The target is the UPF0102 protein BIU90_06635 from Actinomycetes: MGRAEIGQRGEDIATAWLERHGFTVIDRNWRCARGEVDIVARTAEAIVFVEVKTRTGTSAGHPLEAITRSKLRRLRHLVPAWFTAHPEHGAALIRIDAVAVHLVGSRTVVEHVAAVA

The starting design is a 67-residue minibinder: MKLKKEGVTLEIEIGRNEKGKLYAMIFIRGPGQKKILYINNPEVLKRARRILKTFLKKPKSAFPLFR

Backbone model:
């Protein structure tokens, strides 16, 4: 399985996990001139911008909190761009979350960190 | 713009989107609290700016001691 297929599988798993845990997924792989957002989802309280990391094997990666801090700078530009493309929202509480999908052999483990920013 | 009061920090970013319309992002941090508010409604933005400017101009010593 190539790198793109692993990332897509991880994102599919993250989407399903979010939907089972009270999120409504409203966009995936949303792109603009300033970058890309992996998943945009909604809860009753907030619009949630989600970073997905897919990990294989047993190697430890960076903590999810550290990874999303570097993304936070880019999201300051991506969030207004997303709302410009979705003008039905005039004011919203937003949140930035991270999801790691761990693929270890046939096992799948999902790690979710809310409000990483 | 950054405001701090009673352990709560507000960081306010005002900008214009690609259509030239104003927006604000307000980053709220404090004990047990981490929230971000996005606003692009012009009437809400006008009220928010007026309230924040008034808050910034009042020194803390201008409030009477009350507790």

The site on the target combines a helical face (Arg76, Val79, Pro80, Phe83, Thr84), a strand running from Ala91 to Ile94, and loop residues around Arg34, Gly90 and Ala117. The binder's fourth strand lies along the target strand, with backbone hydrogen bonds from binder Ile36 to target Ile94 and from binder Tyr38 to target Ala92. Side chains from its second and third strands cover the helix. All structures here are computer models of the complex, and all binding outcomes are predictions drawn from them, not measurements.

The first variant carries Phe27→Tyr and ranks about level with the starting design. In the binder's third strand, Phe27 rests against target Arg76, and tyrosine does the same. An aromatic ring can lie along an arginine side chain with or without a hydroxyl, and the added group finds no new partner. The starting design stays in place.

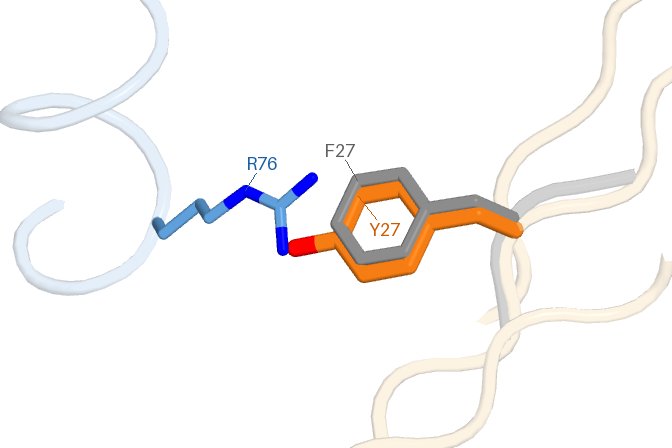
Phe27→Tyr beside target Arg76, with the old side chain in gray, the new one in orange and target residues in blue. These views use one predicted model apiece and draw its polar contacts as dashes; the discussion ignores those that don't recur across predictions.

Lys34→Glu ranks lower and is dropped. Lys34, in the binder's fourth strand, donates a hydrogen bond to the backbone of target Ala115 and leans on Ala117. With glutamate, the model cannot place the binder reliably. A carboxylate cannot donate that bond, which may matter in this design, though there is no dependable structure to confirm it.

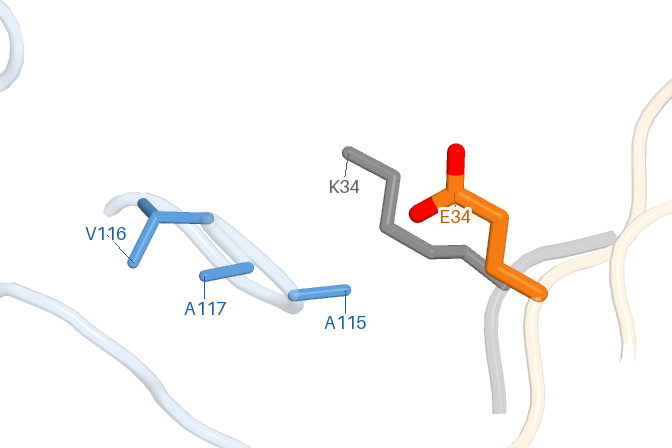
Lys34→Glu with target Ala115, Val116 and Ala117.

With Ile36→Tyr, the design ranks below the start. Binder Ile36 pairs its backbone with target Ile94 while its side chain nestles against Ile94 and Ile96. The variant has no well-defined binding mode. A β-branched aliphatic residue suits both a strand and these greasy neighbors, and the longer, polar-tipped ring probably fits poorly. Isoleucine stays.

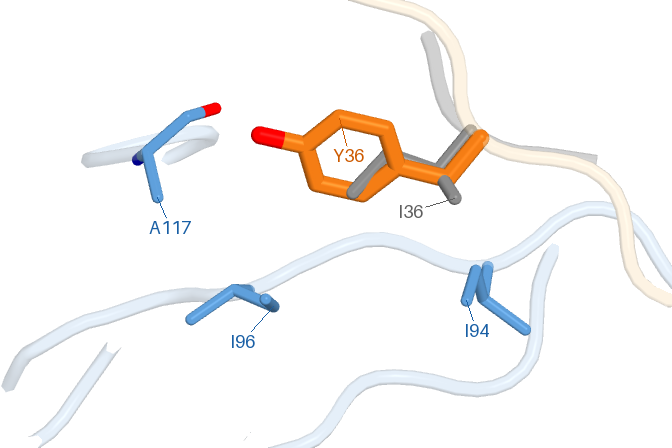
Ile36→Tyr with target Ile94, Ile96 and Ala117.

Glu11→Leu and Tyr38→Asp together rank far lower. In the starting design, Glu11 in the second strand forms a salt bridge with target Arg76, and the Tyr38 ring sits against target Pro80 and Phe83. The variant removes a charge pair and brings a charge to a hydrophobic patch, and its placement becomes uncertain. This pair alone cannot show which does the harm, and neither is kept.

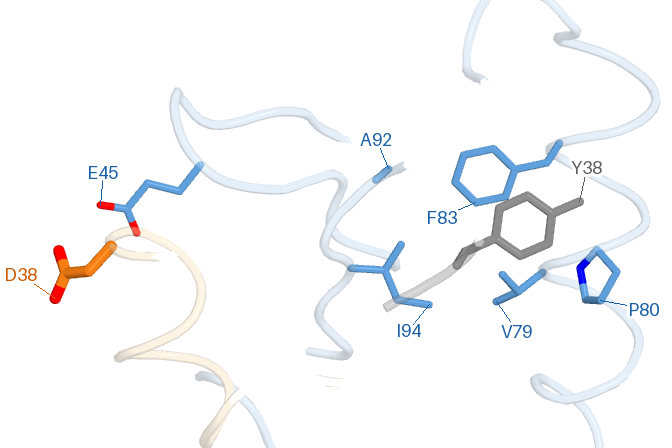
Tyr38→Asp, with the variant laid onto the earlier design's pose, among target Glu45, Val79, Pro80, Phe83, Ala92 and Ile94.

The pair Glu18→Arg and Tyr23→Ser ranks lower than the start. Binder Glu18, in a loop, only grazes target Arg34, while Tyr23 in the third strand covers target Pro80. No reliable arrangement emerges for the variant. Arginine could repel Arg34, and serine is too small to cover the proline as a ring does, so either could be responsible. Both are discarded.

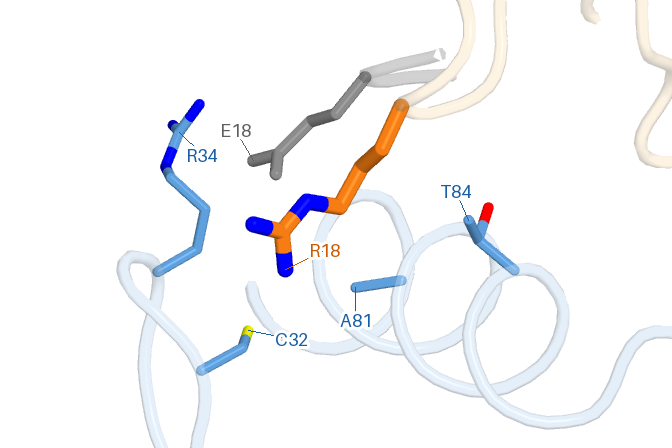
Glu18→Arg near target Cys32, Arg34, Ala81 and Thr84.

On its own, Tyr38→Asp ranks far lower. The ring that met target Pro80 and Phe83 is gone, and the model again fails to settle on a complex. Aspartate probably leaves that surface uncovered while paying to shed its water, and it is also a poor strand former. This mutation is enough to account for the earlier large drop, which leaves the effect of Glu11→Leu unknown. The start remains the best design so far.

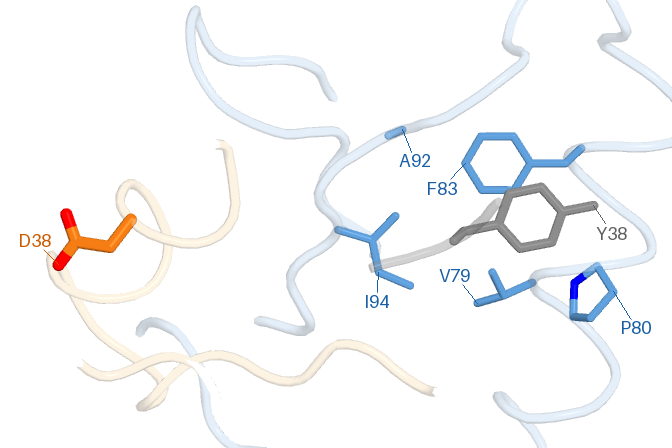
Tyr38→Asp, with the variant laid onto the earlier design's pose, among target Val79, Pro80, Phe83, Ala92 and Ile94.

Combining Lys34→Glu with Tyr38→Phe leaves the ranking essentially unchanged. Glu34 loses the hydrogen bond to target Ala115 and only brushes Ala117. Phe38 keeps the backbone bond to target Ala92 and the contacts with Pro80 and Phe83, and also reaches Val79. Since Lys34→Glu alone ranks lower, phenylalanine seems to make up the difference. The pair is not adopted.

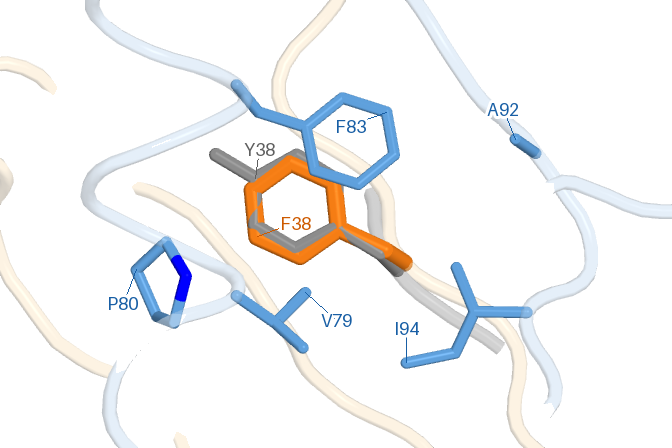
Tyr38→Phe among target Val79, Pro80, Phe83, Ala92 and Ile94.

Asn17→Asp ranks far higher and becomes the best design so far. In the binder's second strand, Asn17 both presses against target Thr84 and hydrogen-bonds to it, and aspartate retains just the bond. Elsewhere, binder Tyr38 gains contact with target Val79 and binder Ile39 with target Ala91, while the salt bridge from Glu11 to target Arg76 disappears. A carboxylate is a strong acceptor for a threonine hydroxyl and may seat the binder a little differently, but these modest shifts do not fully explain so large a gain.

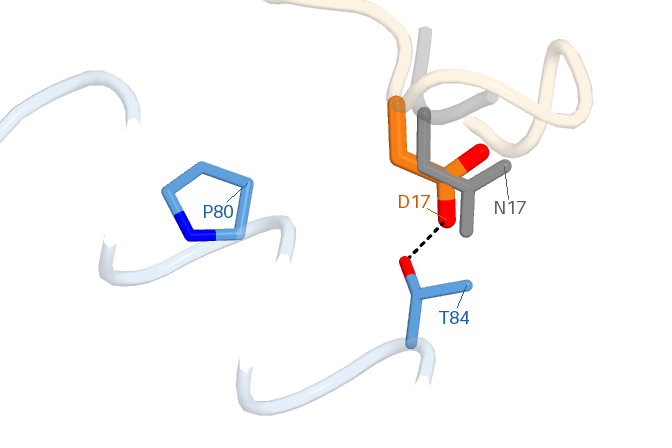
Asn17→Asp with target Pro80 and Thr84.

On the Asp17 design, Lys34→Tyr with Leu37→Val ranks lower. Tyr34 still touches target Ala117 and hydrogen-bonds to its backbone in place of that of Ala115. Further along the fourth strand, Leu37 lies against target Leu93, whereas the shorter valine scarcely reaches Ala92 or Leu93. The thinner hydrophobic contact is a plausible cause, although the two mutations are not separated. Neither goes forward.

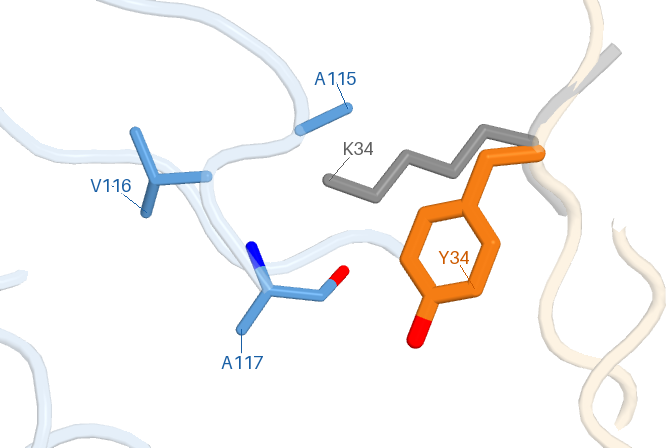
Lys34→Tyr with target Ala115, Val116 and Ala117.

Arg29→Leu makes no real difference to the ranking. Arg29, in the binder's third strand, has only a glancing contact with target Ala117, and leucine has no lasting contact at all. Binder Leu37 picks up target Ala92, while binder Lys34 loses its bond to Ala115. Position 29 appears peripheral, and arginine is retained.

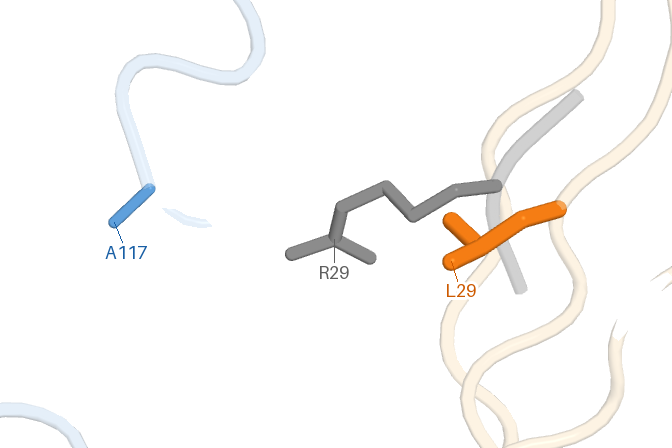
Arg29→Leu near target Ala117.

A variant with Tyr23→Gln and Lys34→Glu ranks far below the best design so far. It gives up both the ring over target Pro80 and the lysine's bond to target Ala115, and its position on the target is unresolved. Both variants that replace Tyr23 with a smaller polar residue rank lower, suggesting that the ring matters, but each carries a second mutation. This pair is set aside.

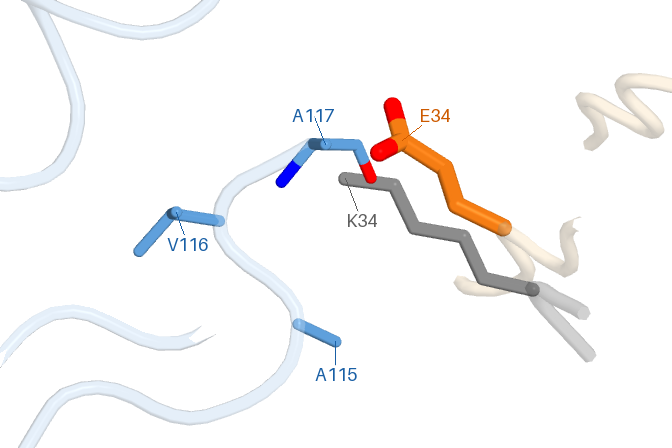
Lys34→Glu beside target Ala115, Val116 and Ala117.

Tyr38→Phe, now alone on the Asp17 design, ranks higher and is carried forward. Phenylalanine preserves the contacts with target Val79, Pro80 and Phe83 and the backbone bond to Ala92. It loses a contact that tyrosine makes with Ile94 in this design, and neighboring Leu37 gains one with target Ala92. The likely benefit is that a nonpolar patch no longer has to accommodate a hydroxyl. That reading also fits the large drop with aspartate.

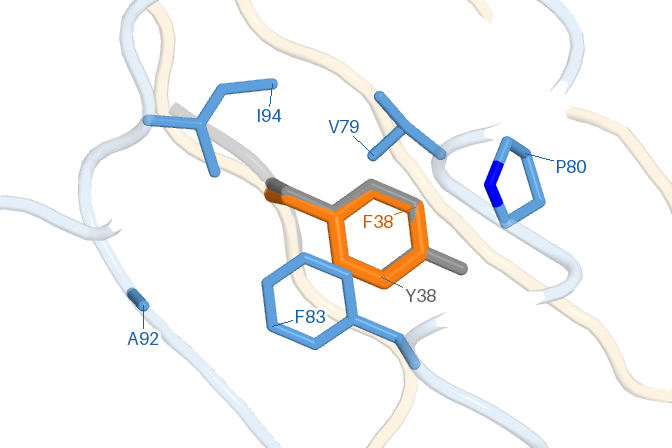
Tyr38→Phe against target Val79, Pro80, Phe83, Ala92 and Ile94.

Glu18→Tyr ranks on a par with the best design so far. By now binder Glu18 lies against target Arg34 and forms a salt bridge with it. Tyrosine trades that charge pair for broader contact with target Cys32, Ala33, Arg34 and Ala81. The two ways of engaging this region seem to be worth about the same, and glutamate stays.

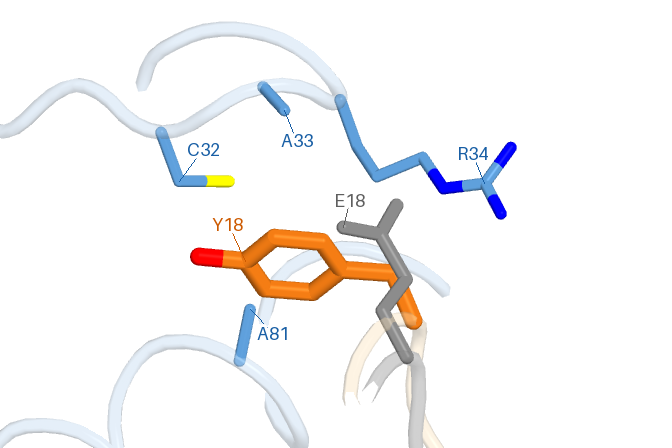
Glu18→Tyr with target Cys32, Ala33, Arg34 and Ala81.

Applied to the design with Asp17 and Phe38, Lys34→Glu ranks about the same. Here the lysine only skims target Ala115 and Ala117. Glutamate makes no persistent contact, and binder Met25 loses touch with target Pro80. The mutation that hurts the starting design is thus tolerated, perhaps because the lysine has little left to contribute. It is not kept.

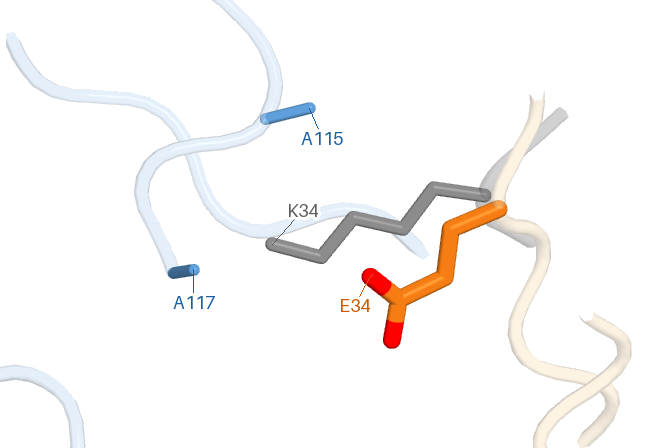
Lys34→Glu near target Ala115 and Ala117.

Phe27→Glu together with Phe66→Leu ranks higher, giving a new best design so far. Glu27 replaces the ring's contact with target Arg76 by a salt bridge. Binder Glu13 loses its own bridge to that arginine, and binder Met25 now lies against it. In a loop near the binder's C-terminus, Phe66 has no stable contact with the target, while leucine just reaches target Leu93. The new charge pair may help, as may a better fit at position 66, but neither can be credited alone.

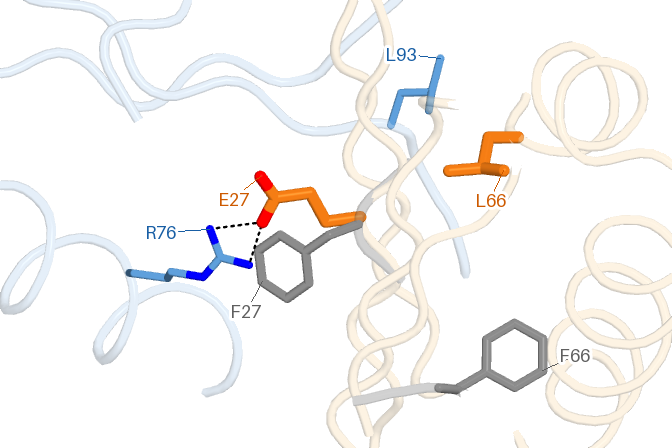
Phe27→Glu and Phe66→Leu with target Arg76 and Leu93.

From there, Glu27→Ile neither raises nor lowers the ranking appreciably. Isoleucine makes only faint contact with target Arg76, but binder Glu11 regains its salt bridge to it. Binder Asp17 adds contact with target Thr84, and binder Arg29 comes close to the like-charged Arg76. The Glu27 bridge is therefore dispensable, possibly because another glutamate takes over. Glu27 is retained.

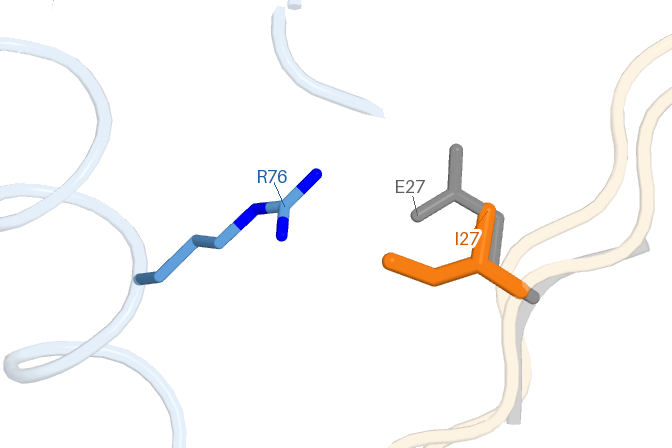
Glu27→Ile beside target Arg76.

The best design overall carries Asn17→Asp, Phe27→Glu, Tyr38→Phe and Phe66→Leu. It ranks far higher than the start, and its interface is predicted with confidence.

Its sequence is: MKLKKEGVTLEIEIGRDEKGKLYAMIEIRGPGQKKILFINNPEVLKRARRILKTFLKKPKSAFPLLR

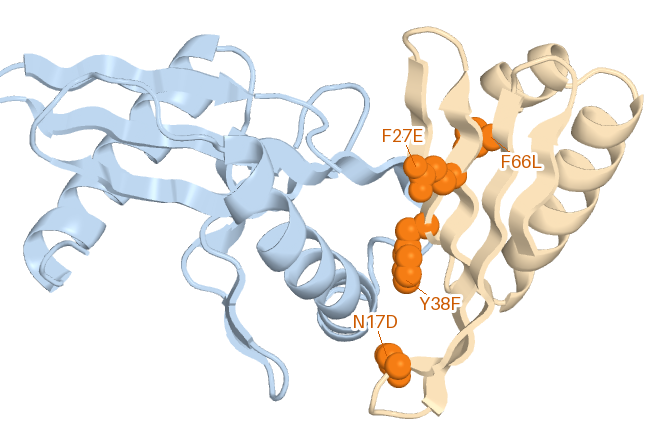
The whole final complex, with the target in pale blue, the binder in pale orange and the side chains that differ from the start as orange spheres.

Against this target, the predictions favor a binder strand that pairs with target Ala92 and Ile94, followed by backbone bonds from binder Asn40 and Asn41 to target Gly90. On that strand they favor isoleucine over tyrosine at 36 and a nonpolar ring at 38, facing target Val79, Pro80 and Phe83. Phenylalanine does best there, and aspartate is the clearest thing to avoid. Aspartate at binder 17, accepting a hydrogen bond from target Thr84, gives the largest predicted gain.

Binder Tyr23 over target Pro80 and Leu37 against target Leu93 look worth keeping at full size, although that evidence comes only from paired mutations. Target Arg76 has a glutamate partner in each successive best design, but the position supplying it can vary. Binder positions 18, 27 and 29 tolerate quite different side chains, while lysine at 34 is the safer choice because the cost of glutamate there depends on the rest of the design.